# Changes to a minibinder against a Knr4/Smi1-like protein

The target is a Knr4/Smi1-like domain-containing protein from Lachnospiraceae.

Target sequence: MDSLNFKNMIKEFSNKRPLLLSLNTDQKAAEEMITDVEKYYDIKLPKQYKEFVKDYGGGYFGFIVVFSCDHNSMFYIKDNVAKNWIYEKNFIPIIDLETGDFWGFEIKEGICQKTVGLYSHEEDEIQESTMDFFDVLIKYGFKSKI

Starting binder: SKEEGNRWLKKFVPHFLKVNFSKADNGESDMTPADIYKELGKKLGEAAEMVSEVMEEEEAAKKAEQ

Structure prediction before any mutation:
């Protein structure tokens, strides 16, 4: 979904179910915090992820956990995602389902793809999807139809 | 799923306590520890109702797709 639809849905859910977003503790990312993460992994992060961490911070997000660019957070991506994910799987975990599975971005030539993939720890494989990052946040963070 | 709801509720309690005790410690709130625990009980009831409603809506949506 686009940024305007995402923002409208967040506003709607914040009004309908204010407690659902009450767990968010991560600081909103500055540009330099995002650039630091991109340099560390040698990647380009998707526009929607960058917008999200700037506007919402990350960490707890409804029923899921979103790795953030906040170096003071327990959900800081550099503390939760080893570089071997990129080198061995061409994938960066972004959303922790807390089951051993993750939603994340596939990487092609250092560029994160716009659509998310699902890592299954049982199969040790990434399953392709047609959802973008905002779609996954709404569908799985709020358990809402897109 | 019940697992997702349980995980969320298990995060809510320690998060609520951390935020409210931190505010009281910093002087941003005049709540006593007793006030904080009483408010936790009220908010936990509201949180459980919210999770129940989300699960009911999810189940109804699955049935509508069959």

All structures and binding effects here are computed, not measured, and may be mistaken.

## H15N + A24K

In the binder's first helix, H15 lies against target L23 and hydrogen-bonds to the backbone of target S22; A24 has no lasting contact. Predicted affinity is higher with both changed, so this variant becomes the incumbent, the best design so far. N15 stays on L23 and bonds to the target's N24 backbone instead. Its compact amide may suit this loop, though K24, still without steady contact, could also contribute.

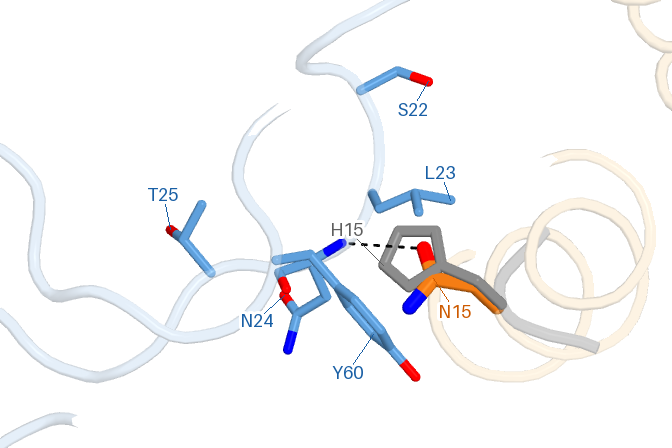
H15N beside target S22, L23, N24 and Y60, with the old side chain gray, the new one orange and target residues blue. The close-ups each come from a single predicted structure, whose polar contacts are dashed; the text counts only contacts that most of the models share.

## E4L + E57K

Binder E4, in helix 1, forms a salt bridge with target K143, while E57, in helix 2, pairs with target K16 and R17. The modelled interaction gets much weaker, and no reliable pose emerges. Losing both acids and placing lysine opposite positive residues probably turns attraction into repulsion.

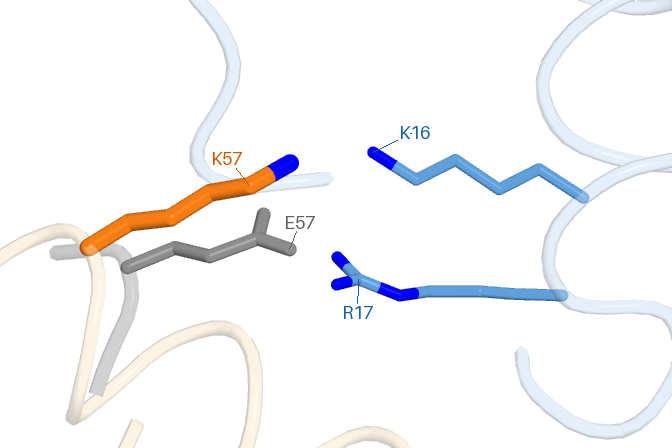
E57K, overlaid on the incumbent's pose, with target K16 and R17.

## S1R + K11R

At the binder's tip, S1 grazes target K143. K11, in helix 1, rests on target L23 and Y60 and pairs with E98. Predicted affinity is lower. R11 keeps those contacts and adds a hydrogen bond to the target's F63 backbone, so contacts do not explain the decline. Extra positive charge from R1 near K143 might.

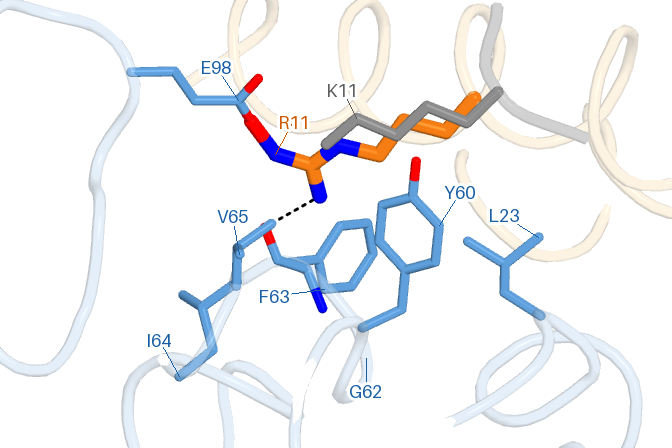
K11R with target L23, Y60, F63 and E98.

## R7N + K11H

Both helix 1 residues meet target E98, R7 by packing and K11 through a salt bridge. The modelled interaction weakens. N7 hydrogen-bonds to E98's backbone, and H11 bonds to E98 and target Y60. These bonds may not repay the positive charge lost beside E98, but neither change is tested alone.

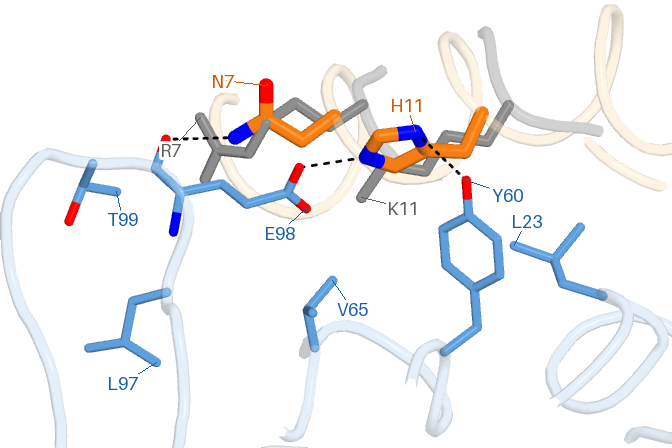
R7N and K11H near target Y60 and E98.

## E53D + V54A

In helix 2, E53 only brushes target R17, whereas V54 nestles among target R17, F63 and K143. Shortening both gives lower predicted affinity. D53 remains marginal and A54 no longer reaches K143, suggesting that alanine underfills the site.

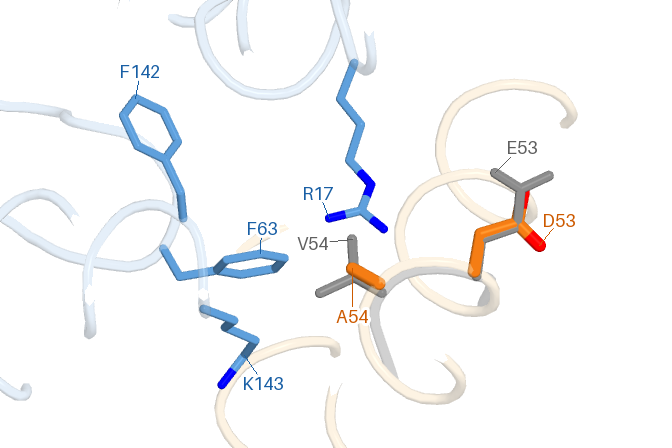
E53D and V54A with target R17, F63 and K143.

## E4M + R7H

Binder E4 pairs with target K143, and R7 leans on target E98. The modelled interaction gets weaker. M4 settles against target F63, H7 hardly reaches E98, and binder K11 leaves target L23. The new hydrophobic contact apparently cannot replace well-matched charges.

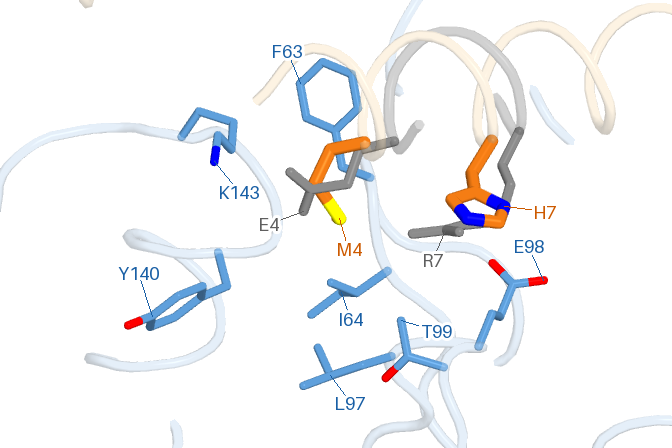
E4M and R7H near target F63, E98 and K143.

## E4R + E58K

E4 and E58 form salt bridges with target K143 from different binder helices. Reversing both charges leaves predicted affinity far lower, with no trustworthy placement of the binder. K143 would now face like charges, a likely source of repulsion.

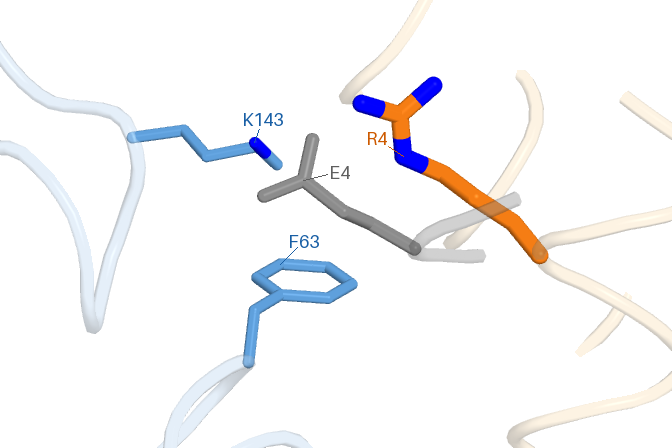
E4R, placed on the incumbent's pose, with target F63 and K143.

## E46K + E53R

These helix 2 glutamates are peripheral, E46 skimming target L19 and E53 skimming target R17. The modelled interaction becomes much weaker, and the pose is uncertain. Such light contacts explain little, but charge acts at a distance, and a more positive helix may be unwelcome near target K16 and R17.

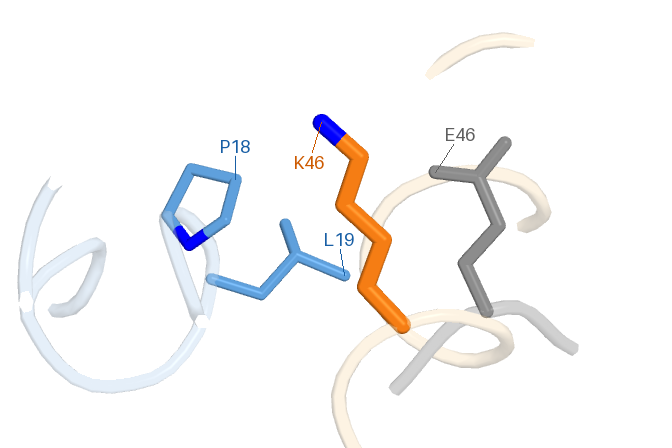
E46K, overlaid on the incumbent's pose, beside target P18 and L19.

## V54Y + E57S

Binder V54 sits against target R17, F63 and K143, and E57 pairs with target K16 and R17. Predicted affinity is lower. Y54 trades R17 for target L20 and hydrogen-bonds to the target's F142 backbone, while S57 holds no steady contact. The lost salt bridges may outweigh anything tyrosine adds.

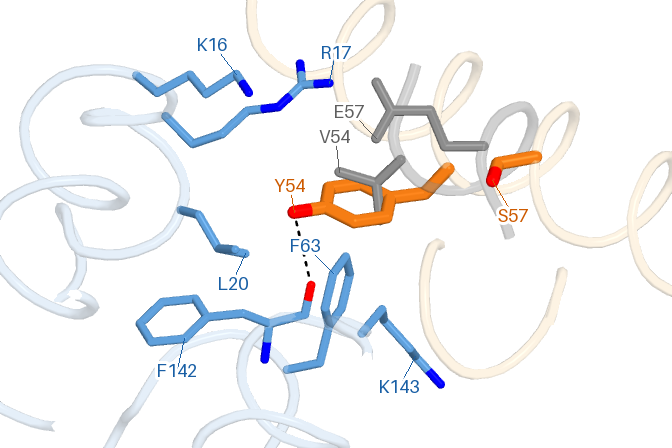
V54Y and E57S with target K16, R17, L20, F63, F142 and K143.

## E46F + M55G

In helix 2, E46 just reaches target L19, and M55 lies across target F63 and K143. This variant has much lower predicted affinity and no dependable pose. Glycine removes the packing side chain and can loosen a helix, though the loss of E46's charge may matter too.

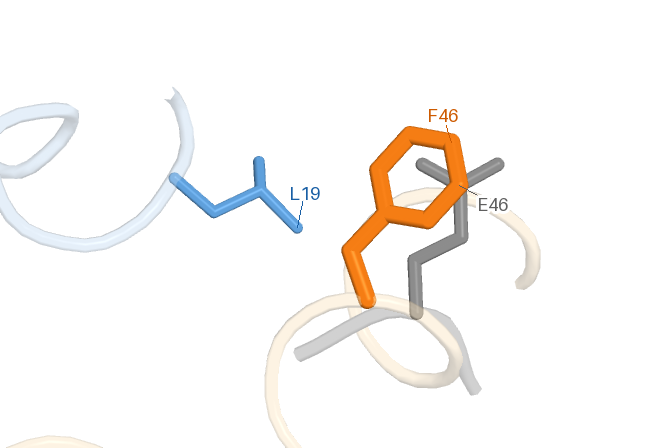
E46F, placed on the incumbent's pose, next to target L19.

## F12L + V54Q

F12, in helix 1, covers target L19 and L23; V54 meets target R17, F63 and K143. The modelled interaction gets weaker. The binder shifts: L12 and W8 move onto target Y60, W8 leaves target L19 and L20, and Q54 loses R17. The original nonpolar pair probably helps seat the helices.

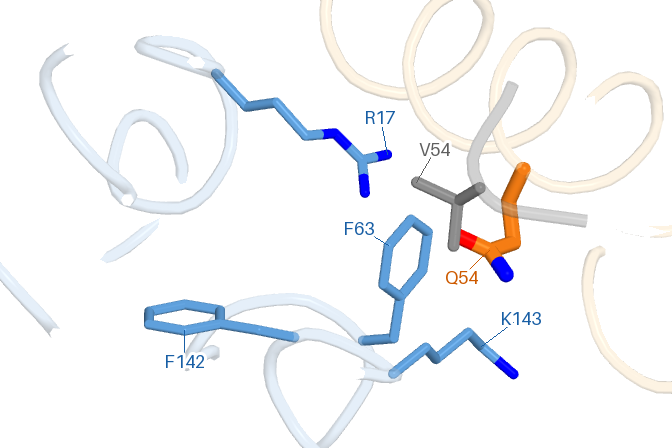
V54Q with target R17, F63, F142 and K143.

## A47L + V54K

Binder A47 lightly touches target L19, and V54 lies between target R17 and K143, against F63. Predicted affinity is far lower, and the binder finds no convincing position. Lysine between positive neighbours is a plausible cause, as is crowding from L47.

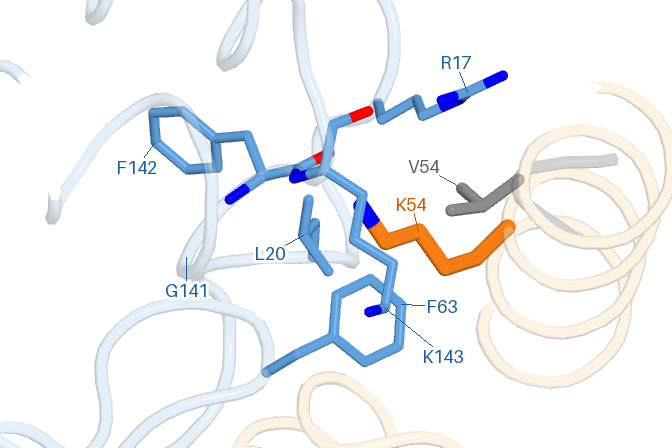
V54K, overlaid on the incumbent's pose, among target R17, F63 and K143.

## W8F + N15H

W8, in helix 1, spans target L19, L20, L23 and F63 and hydrogen-bonds to L20's backbone. N15 touches L23 and bonds to the target's N24 backbone. The modelled interaction is weaker. F8 picks up target G62 but loses L19 and the hydrogen bond, while H15 returns to target S22. Either the smaller ring or the restored histidine could be responsible.

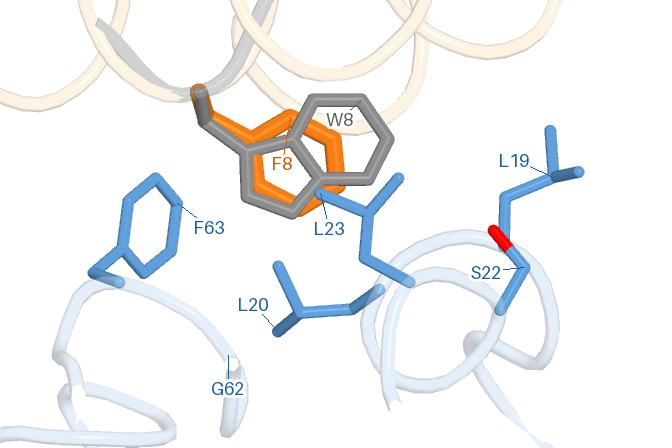
W8F with target L19, L20, L23, G62 and F63.

## E53F + M55F

In the binder's second helix, E53 grazes target R17, and M55 rests against target F63 and K143. With phenylalanine at both positions, predicted affinity is lower. F55 meets the same partners as methionine, and F53 makes no lasting contact, so the contacts say little about why. Removing an acid near R17 may be costly, or the rigid ring may fit less well than flexible methionine.

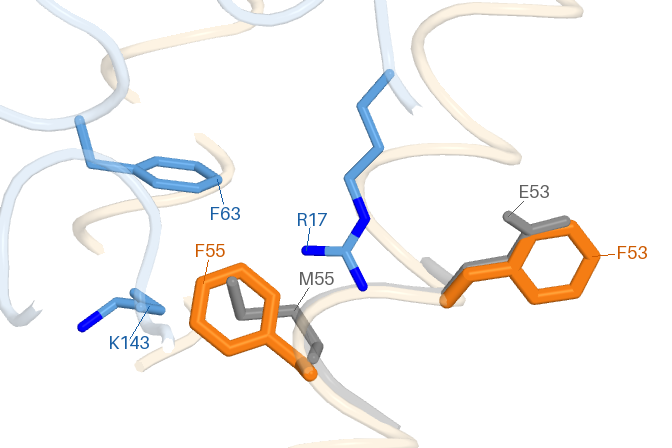
E53F and M55F with target R17, F63 and K143.

## W8F + N15V

Binder W8 lies on the hydrophobic patch of target L19, L20, L23 and F63, and N15 sits beside target L23 and N24. Predicted affinity is about the same, and the incumbent stays. F8 again covers target L20, L23, G62 and F63, while V15 rests on target L23 and Y60. Binder F16 and V51 gain contacts, though K11 leaves L23 and E57 loses its salt bridge to target K16. With F8 present, valine thus does better than histidine, perhaps because extra packing offsets the smaller ring.

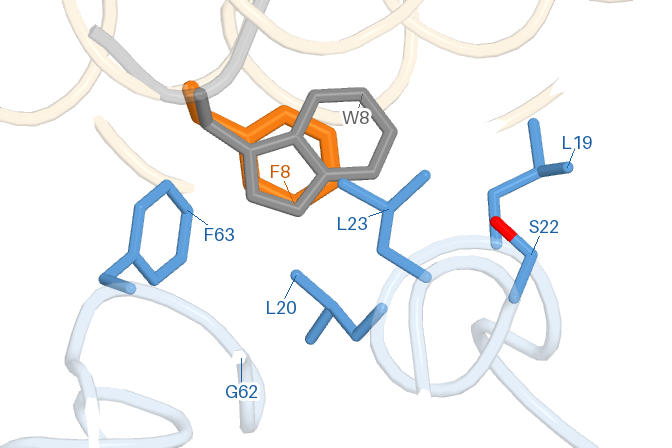
W8F among target L19, L20, L23, G62 and F63.

## E46Q + E58K

In helix 2, E46 brushes target L19, and E58 forms a salt bridge with target K143. The modelled interaction gets much weaker, and the binder's placement is unreliable. Both variants carrying E58K fare this way, which points to repulsion from K143, although each also removes another glutamate.

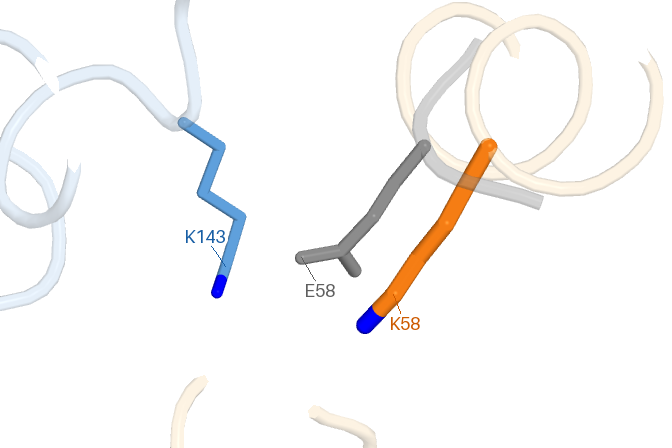
E58K, overlaid on the incumbent's pose, facing target K143.

## P14G + M50Q

P14, in helix 1, has no steady contact with the target. M50, in helix 2, lies against target R17, L19 and L20. Predicted affinity is much higher, and this variant becomes the incumbent. Q50 keeps all of methionine's partners and adds a hydrogen bond to the backbone of L19. Binder A47 now rests on L19 and V51 on target F63, while K11 leaves target L23. Glutamine is about as long as methionine, so it can plausibly fill the same space while satisfying a polar backbone group. G14 still makes no steady contact, but removing a proline may relieve strain in helix 1, so the credit cannot be divided.

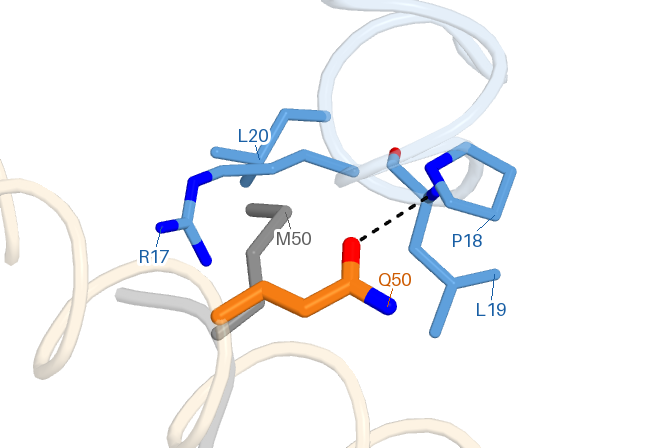
M50Q with target R17, P18, L19 and L20.

## K11H + K43L

Binder K11 rests on target Y60 and pairs with target E98, while K43, in helix 2, only skims target L19. The modelled interaction is essentially unchanged, and the incumbent stays. H11 touches both Y60 and E98, with a hydrogen bond in place of the salt bridge, and L43 remains marginal. Histidine seems tolerable here, which hints that R7N was the costly half of R7N + K11H, although the rest of the binder now differs.

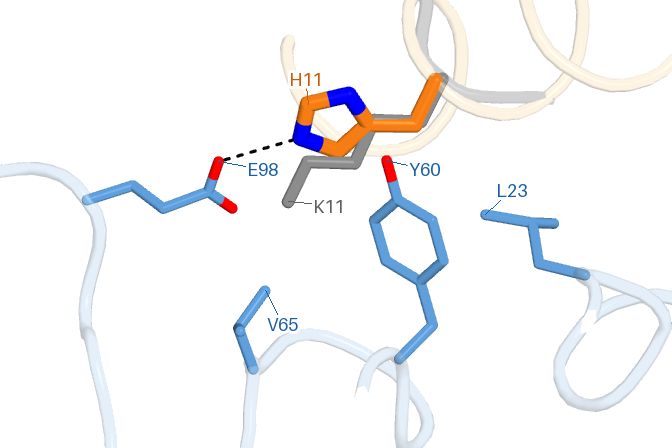
K11H with target L23, Y60, V65 and E98.

## K38E + A61E

Both positions lie in helix 2, where K38 has no lasting contact and A61 touches target K145. Predicted affinity is higher, and this variant takes over as the incumbent. E38 makes no steady contact either, and E61 only grazes target K143 and K145, so direct contacts do not account for the gain. A more negative binder may be drawn more strongly to this largely positive surface.

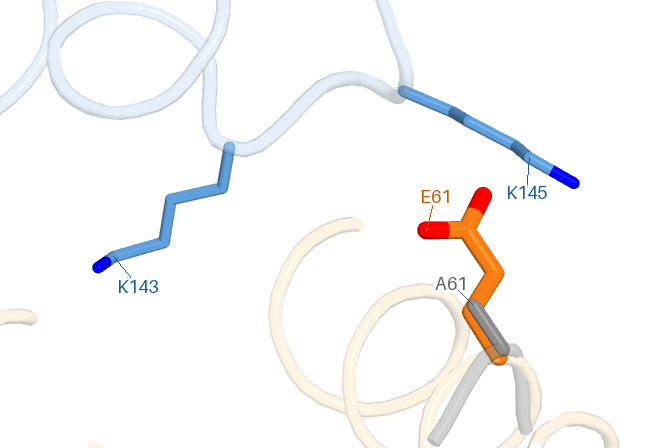
A61E near target K143 and K145.

## The final design

The best design overall carries H15N + A24K, P14G + M50Q and K38E + A61E. Its predicted affinity is much higher than that of the starting binder, and its interface is modelled with confidence.

Final binder: SKEEGNRWLKKFVGNFLKVNFSKKDNGESDMTPADIYEELGKKLGEAAEQVSEVMEEEEAEKKAEQ

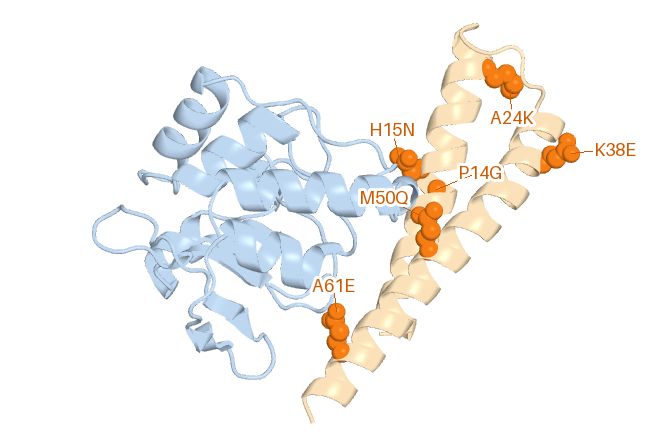
The final complex, with the target pale blue, the binder pale orange and side chains that differ from the start as orange spheres.

## What this target wants from a binder

The predictions favor a nonpolar core over target L19, L20, L23 and F63. Binder W8 spans this patch, supported by F12, A47, V51, V54 and M55. Position 8 does well with a large aromatic ring, and phenylalanine holds level when paired with V15. Valine looks best at 54, since variants with smaller, larger, polar or positive side chains there all have lower predicted affinity, though always alongside another change.

At the edge of the patch, the predictions favor amides: Q50, which packs while bonding to the target's L19 backbone, and N15 beside target L23. Each arrived with a partner change, so neither is shown to help alone.

Around the core, they favor matched charges. Binder E4 and E58 pair with target K143, E57 with K16 and R17, and E53 with R17 in the final design. Extra glutamates at 38 and 61 also appear helpful. Opposite target E98, R7 and K11 suit the site, with histidine tolerated at 11.

The main thing to avoid is positive charge facing target K16, R17 and K143: every variant placing lysine or arginine at binder position 4, 53, 54, 57 or 58 has a much weaker modelled interaction. Stripping the side chain from M55 or the acid from E46 also looks risky.